The starting design is a 120-residue nanobody modelled against a bacterial protein of the 2'-5' RNA ligase family. Every structure and binding outcome described here comes from computational prediction, not measurement.

Target sequence: MGKDVFVILNFGSETEDYLKEVVKDSFPIYDLLSKPHLTLVHYPKINLKKLIRHTDEFMKTRQGLEIVLKVNRLEYLTLETVVCFPDFSSDLLKLYRDYTEKFKDKAEFYTTEDEWKPHITLYKGPASQIIMNNLTENFRPFKVRLKKIELSVNNKGNFEIVYSKEF

Starting nanobody sequence: EVQLVESGGGLVQPGGSLRLSCTTSTSIFDKYIFGWYRQAPGKQRELVASIINERYIIYADSMKGRFTISRDNARNTVFLEMNNLTTEDTAVYYCNAVLKGNLYPGGDYWGQGTQVTVSS

Here is the predicted structure of the unmutated complex.
């Protein structure tokens, strides 16, 4: 039985706290239920045990890997979704390619290589125009360091981290 | 899964009023941000109004003063009261729900839409 799994990159608590406060400064009544992250790939239906094994093997040769991303642009990803985009990173693209090769045929369309636009979601909701306007007035480029790779299983909108490993 | 069902659309003359309803299937109604959007033929879907709670309501500028969004937590229903309608308000109106604080794809739901036609 296949699972709906997001393979995500996380930045550690310092960056997470910063990003949460950026949105909260613009929209004080809004509390985040999930942490900011960068989705490497989405698998709508995949064997979880095989994916965990792949991820663990993938990480064996990547302990201590340093990837720093420069984030300088706010955009709408969709009508309801405000994101920020990192600058192009050949290191990130290589990480993506190395990871996704094994289960290439399982990737959701917008996380396939030709469609993938790496991003960090800041807000989802009907008030996205208000959030975007407020953020645009105060936005400053920043850097993030990749800290972890995690597997997040979606069970009907409830997300659970079932694997987590530091670089 | 959240299902949203809009109702209350129809044909109305300029200057008239309509009340749209959006009933949801979820027992955790208060965990969602609700909005009304509309889409006229050949146009992009646009926000009409959004309600986070009774104290935080947002209207698109052109709807200010004419439209009122509200919610009834006991009935799991969101309303849009539309007054002083003009032919430019003719569109399909969609109810939308987004799980508060969610940063993953998904957790956003749309109804099938209800047609509002303003015509002499």
């Amino acid at each position: 039985m296949g699972k709906d799994v997001f393979v995500i990159l996380n930045f550690g608590s310092e960056t997470e706290d910063y990003l949460k406060e950026v949105v909260k400064d613009s929209f004080p009544i809004y509390d985040l239920l999930s942490k900011p992250h960068l989705t490497l790939v989405h698998y709508p239906k995949i064997n979880l045990k095989k994916l965990i094994r792949h991820t663990d093997e993938f990480m064996k040769t990547r302990q201590g890997l340093e990837i720093v991303l420069k984030v300088n642009r706010l955009e709408y990803l969709t009508l309801e979704t405000v994101v920020c985009f990192p600058d192009f990173s050949s290191d990130l693209l290589k990480l993506y390619r190395d990871y996704t090769e094994k289960f290439k045929d399982k990737a959701e369309f917008y996380t396939t290589e030709d469609e993938w636009k790496p991003h960090i979601t800041l807000y989802k909701g009907p008030a996205s125009q208000i959030i975007m306007n407020n953020l645009t007035e105060n936005f400053r480029p920043f850097k993030v360091r990749l800290k972890k790779i995690e597997l997040s299983v979606n069970n009907k909108g409830n997300f659970e981290i079932v694997y987590s490993k530091e670089f | 899964e959240v299902q949203l069902v809009e109702s209350g659309g129809g044909l109305v003359q300029p200057g008239g009023s309509l009340r749209l309803s959006c009933t949801t299937s979820t027992s955790i109604f208060d965990k969602y941000i609700f909005g009304w959007y509309r889409q006229a033929p050949g146009k992009q879907r646009e926000l009409v109004a959004s309600i986070i709670n009774e104290r935080y309501i947002i209207y698109a500028d052109s709807m200010k003063g004419r439209f009122t969004i509200s919610r009834d937590n006991a009935r799991n229903t969101v309303f849009l009261e539309m007054n002083n309608l003009t032919t430019e308000d003719t569109a399909v109106y969609y109810c939308n729900a987004v799980l508060k604080g969610n940063l993953y794809p998904g957790g956003d739901y749309w109804g099938q839409g209800t047609q509002v036609t303003v015509s002499s």

Residues are numbered sequentially along each chain, without an antibody numbering scheme. The binder's CDR3 reaches the target's strands, where its L103 lies against target P36 and T121, its Y104 against target F6, H37 and F159, and its D108 forms a salt bridge with target K124. The backbone of binder G101 hydrogen-bonds to the target loop around L33 and S34. Binder I33, Y37, L47, S50 and V98 surround target P126, CDR2 covers target F27 and I29, and framework side chains meet target L79 and E80. This design is the first template, the best design so far, on which each round's swaps are made and against which they are judged.

Round 1 tests F34Y in CDR1. In this variant, the predicted bond with the target is about as strong as in the template. The phenylalanine only grazes target P126 and the tyrosine makes no lasting contact, so the added hydroxyl apparently has little to act on. The template is unchanged.

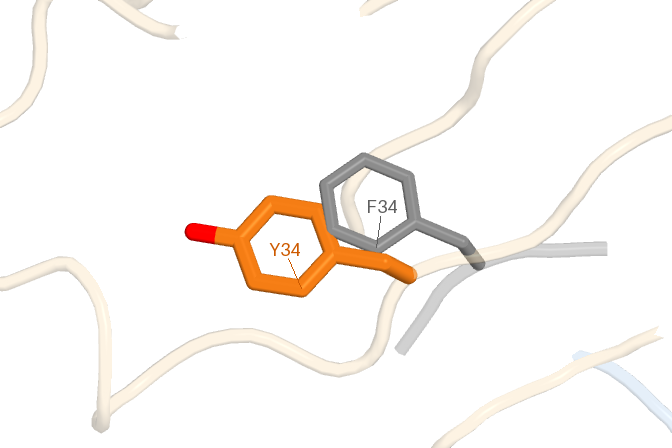
F34Y, with no target residue near enough to draw; close-ups show the old side chain in gray, the new in orange and target residues in blue. Throughout, dashed lines are the polar contacts of just the one model drawn; the text counts only contacts that most of the models share.

Round 2 makes N102W in CDR3. Modelling suggests that the binder loses much of its affinity, and no reliable pose emerges. The asparagine lightly touches target Y30, S34, K124 and F159. Such light contact need not mean spare room, and a bulky indole may not fit among these neighbours. The swap is dropped.

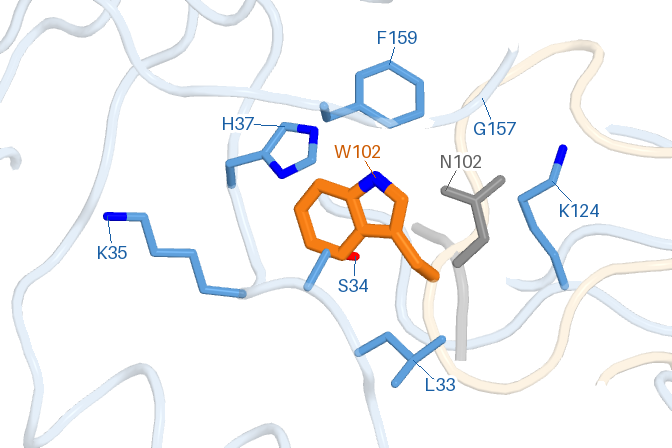
N102W laid onto the template's pose, near target S34, H37, K124 and F159.

Round 3 combines S50D/G101Y. Engineered into the template, the pair is predicted to loosen binding greatly, leaving the pose uncertain. In the template, binder S50 in CDR2 rests on target P126, and the G101 backbone bonds to target Y30, L33 and S34. A charge against proline or a ring in this close-fitting loop could each be responsible. Neither swap is kept.

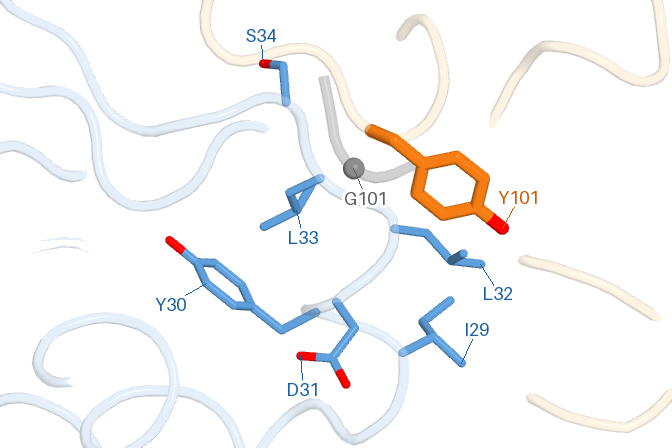
G101Y beside the target stretch from I29 to S34.

Round 4 introduces K100L in CDR3. The variant's computed bond with the target is stronger than the template's. The lysine brushes target Y30 and L33, and the leucine brushes F27 and L32, a nonpolar setting that plausibly suits an uncharged side chain. Neighbouring contacts rearrange: binder Y56 gains target P28 and binder L99 gains G157, while binder I33 loses Y30 and binder I58 loses I130. This variant becomes the template.

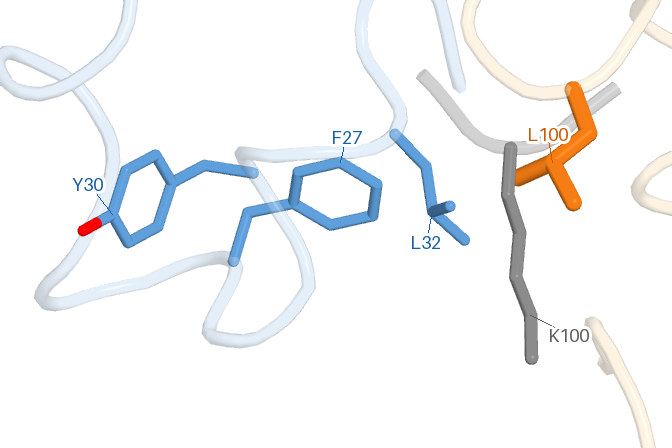
K100L with target F27, Y30 and L32.

Round 5 pairs I28D/I52V. Modelling indicates that the binder gains affinity. Position 28 in CDR1 has no stable target contact as either residue. In CDR2, I52 touches target F27 and I29, whereas the shorter valine keeps only I29. Binder I33 now reaches target F27, and binder I58 regains I130. Trimming position 52 may let its neighbours settle, but the two swaps cannot be credited separately. Both enter the template.

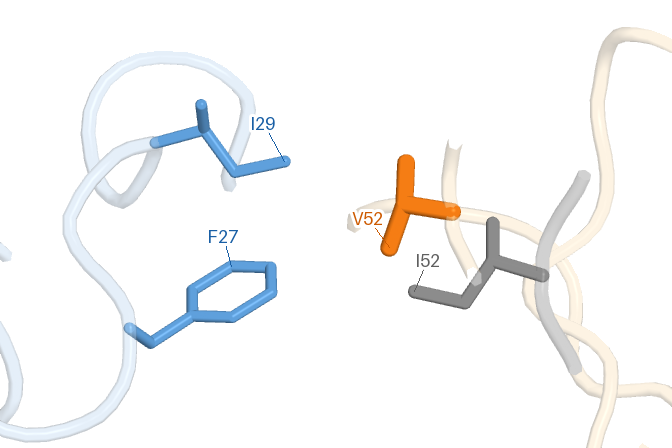
I52V with target F27 and I29.

Round 6 places V98Y/G106E in CDR3. Together they are expected to loosen binding sharply. The tyrosine keeps the valine's contacts with target K124, G125 and P126 and adds a hydrogen bond to target E80, but binder N96 loses its own bond to E80 and binder Y37 leaves L79. The glycine's backbone bond to target K124 is lost, although binder P105 gains one. The glutamate bonds to target N154 but lies near the like-charged D4. Displacement and repulsion may outweigh the new bonds, and the template stands.

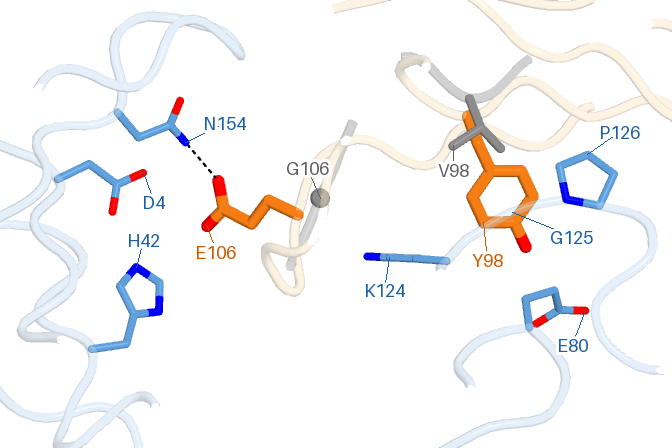
V98Y/G106E with target D4, E80, K124, G125, P126 and N154.

Round 7 applies V52I/Y56F to CDR2. In this variant, the modelled bond is far weaker than in the template. The restored isoleucine contacts target F27 instead of I29. Without its hydroxyl, residue 56 cannot hydrogen-bond to the backbone of target S26, and it keeps P28 but loses I29. Binder L47 also slips from target P126 to A127. The hydroxyl may anchor this edge, though its effect is not separated from the reversal at 52. Both swaps are discarded.

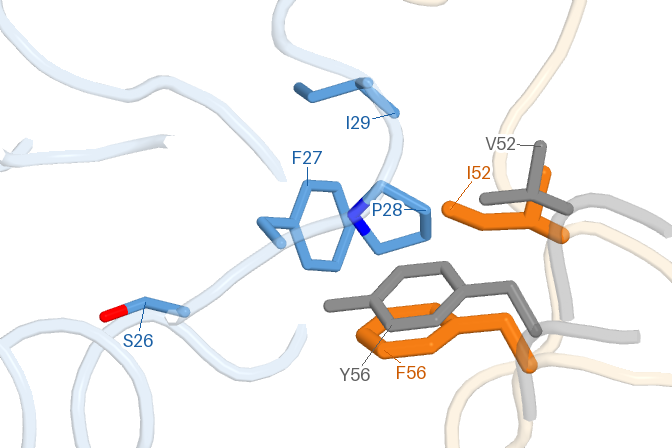
V52I/Y56F with target S26, F27, P28 and I29.

Round 8 makes L103I in CDR3. Modelling suggests a large loss of affinity. The leucine sits against target L33, P36, T121 and Y123, with a backbone bond to S34. The isoleucine keeps only T121 of these and meets target L32 and H37, while binder G101 trades its bonds to S34 for one to L33. As the two side chains are isomers, shape is the likely cause: branching next to the backbone seems to reseat the loop. Leucine stays.

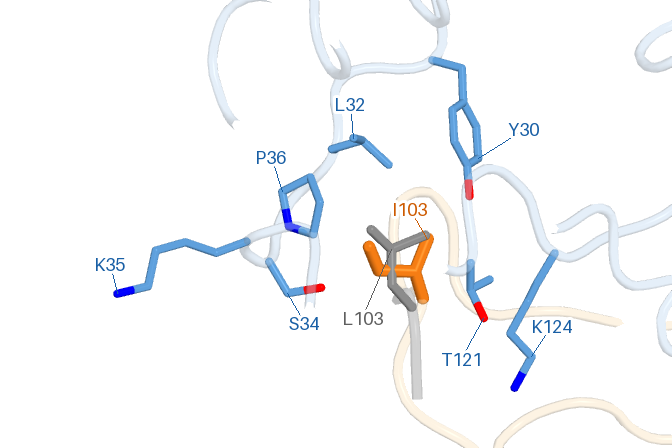
L103I with target L32, S34, P36 and T121.

Round 9 tests I58F in CDR2. Built into the template, the swap loosens predicted binding. The isoleucine rests on helical target I130, whereas the ring lies on P28 and A127. Some distance away, binder Y37 loses its packing and hydrogen bond with target E80, suggesting that the larger side chain nudges the framework out of place. The swap is not kept.

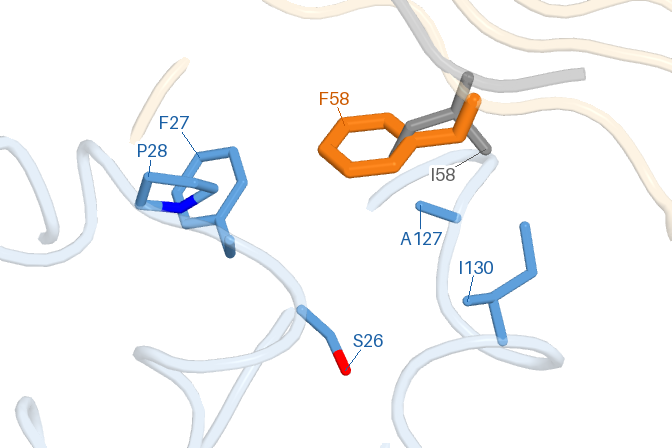
I58F with target F27, P28, A127 and I130.

Round 10 combines Y56E/N102D. The predicted bond is weaker than in the template, and the pose shifts. Residue 56 leaves target S26, P28 and I29 to touch I130 and hydrogen-bond to N134, while D102 bonds to target S34. Binder I33 leaves target F27, and binder Y37 and R45 leave L79. Glutamate is probably a poor substitute for a ring on a nonpolar loop, but the aspartate may also contribute. The template is retained.

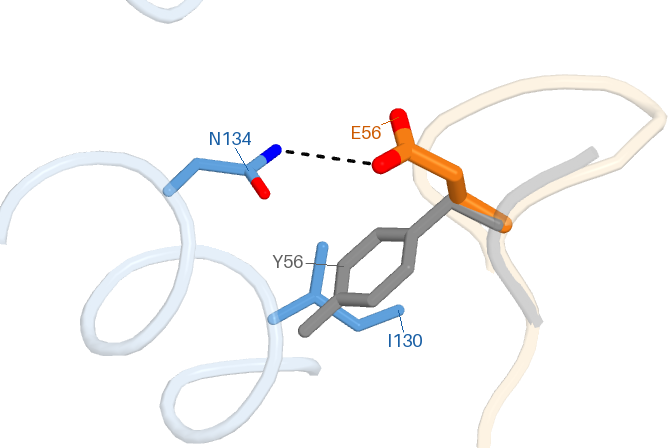
Y56E with target I130 and N134, the old binder laid onto the new pose.

Round 11 brings L99R/P105N into CDR3. Modelling indicates that the binder loses affinity. The leucine scarcely reaches target G157, and the arginine gains a hydrogen bond to N158. The proline packs against target F6, but the asparagine only skims F6, L77 and K124. A peripheral polar bond may not repay the loss of proline's nonpolar contact and rigidity. Neither swap carries forward.

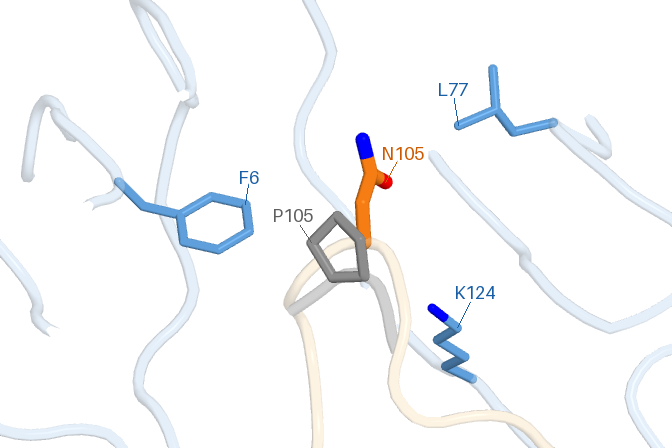
P105N with target F6, L77 and K124.

Round 12 makes L100T/Y104F in CDR3. The pair is predicted to loosen binding greatly. Leucine 100, which in this template rests on target L32, gives way to a threonine that merely brushes D31 and L33. The phenylalanine keeps the tyrosine's ring contacts and adds target I8 and S34, but cannot hydrogen-bond to target S152. Either that bond or the leucine's packing could matter more than the added contacts. The template stands.

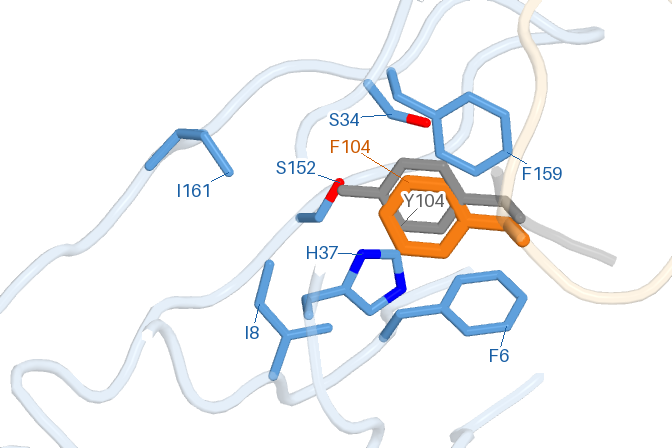
Y104F among target F6, I8, S34, H37, S152, F159 and I161.

Round 13 introduces G35R in CDR1. The variant's computed bond is much weaker than the template's. The glycine lies just within reach of target P126, whereas the arginine forms a salt bridge with target E80. The pose shifts, however, and binder Y37 loses target L79 and its bond to E80, while binder I33 loses F27. The long side chain probably cannot fit without moving the binder. The swap is dropped.

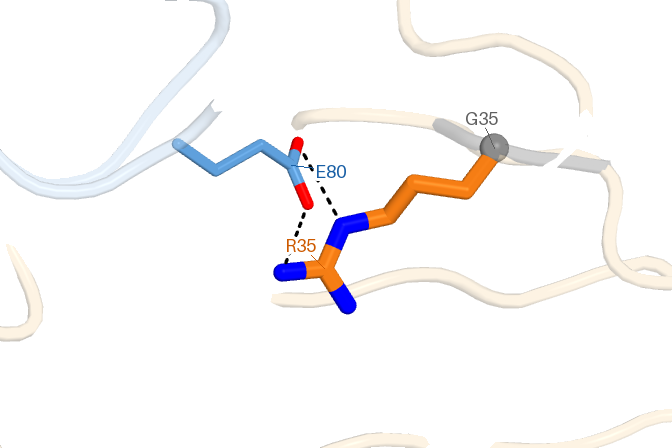
G35R with target E80, the old binder laid onto the new pose.

Round 14 places G101W/G106W in CDR3. Modelling suggests a steep fall in affinity and yields no dependable pose. In the template, both glycines bond through their backbones, G101 to target S34 and G106 to target K124. Tryptophan could block such close approaches or disfavor the loop's shape at either site. Both glycines remain.

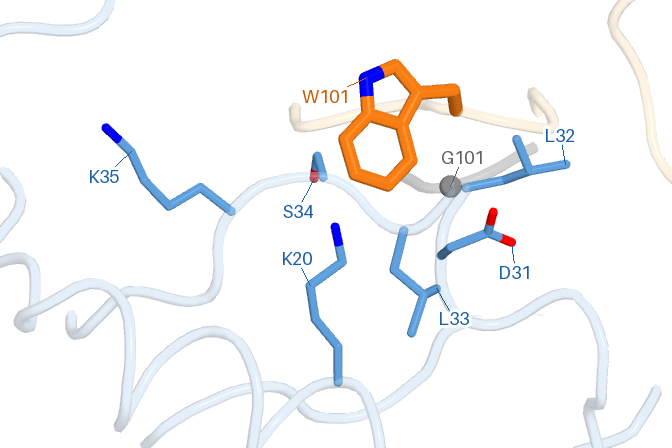
G101W laid onto the template's pose, beside target D31 to K35.

Round 15 pairs G101N/L103M. These swaps are expected to loosen binding severely, and the binder again cannot be placed with confidence. They alter both CDR3 residues whose backbones bond to target S34. Even asparagine may be too large at 101, and flexible methionine may not reproduce leucine's fit against target P36 and T121. The template is unchanged.

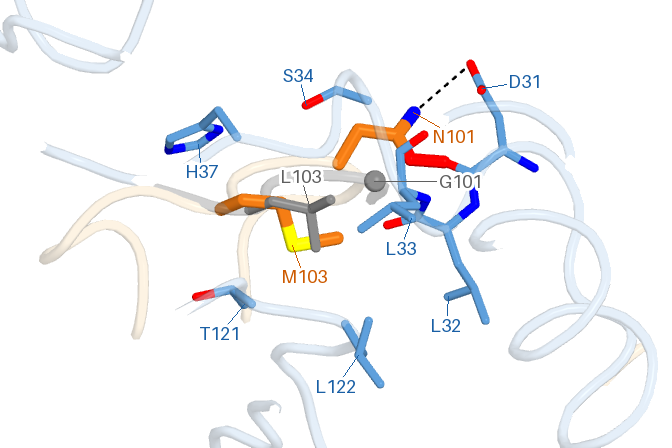
G101N/L103M with target L32, L33, S34, H37 and T121.

Round 16 combines G35A/E54D. In this variant, the predicted bond is stronger than in the template. The alanine packs against target P126, which the glycine hardly reaches, and position 54 in CDR2 has no stable contact before or after. Binder I58 loses target I130. A methyl group plausibly fills a gap too small for arginine, though the swap at 54 may share the credit. Both are adopted.

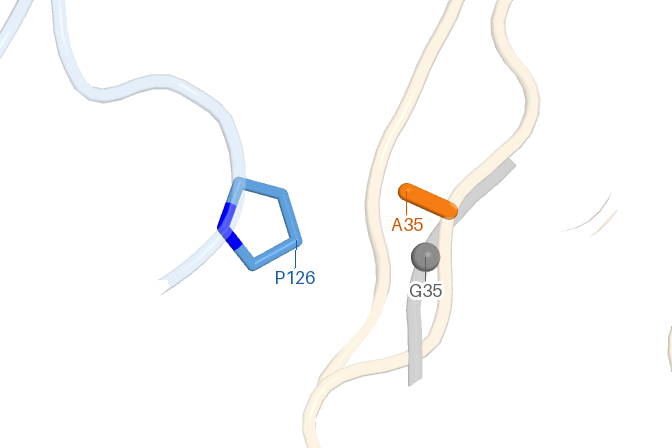
G35A with target P126.

The best design overall carries I28D/G35A/I52V/E54D/K100L. Its modelled interface is confident, and its predicted binding is far stronger than that of the starting design.

Final nanobody sequence: EVQLVESGGGLVQPGGSLRLSCTTSTSDFDKYIFAWYRQAPGKQRELVASIVNDRYIIYADSMKGRFTISRDNARNTVFLEMNNLTTEDTAVYYCNAVLLGNLYPGGDYWGQGTQVTVSS

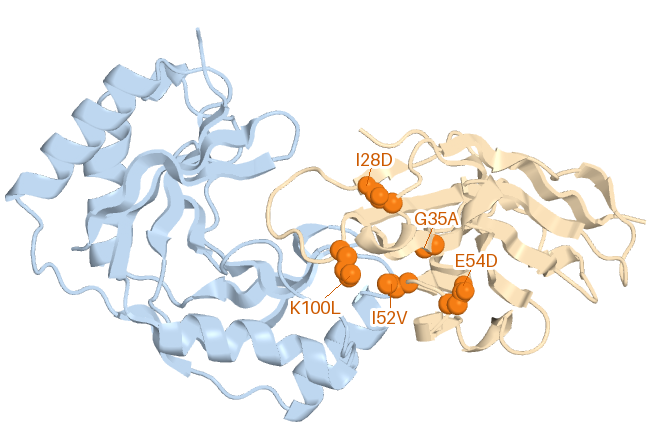
The final complex, with the target in pale blue, the binder in pale orange and side chains that differ from the start as orange spheres.

For this target, the predictions favor a close, largely nonpolar enclosure of its P126 by binder I33, A35, Y37, L47, S50 and V98, with a small residue at 35. Binder V52 and Y56 cover the target loop from S26 to I29, the tyrosine supplying both a ring and a hydroxyl. Binder Y37, R45, N96 and W110 hold target L79 and E80. In CDR3, the models favor leucine at 100 and 103, tyrosine at 104 for the aromatic site and target S152, and proline at 105 against target F6, while binder D108 pairs with target K124. Glycines at 101 and 106 are best left in place, although they were only ever replaced alongside other swaps. The predictions disfavor large side chains at binder positions 35, 58 and 102, isoleucine at 103, and new hydrogen bonds or salt bridges that come at the cost of existing packing.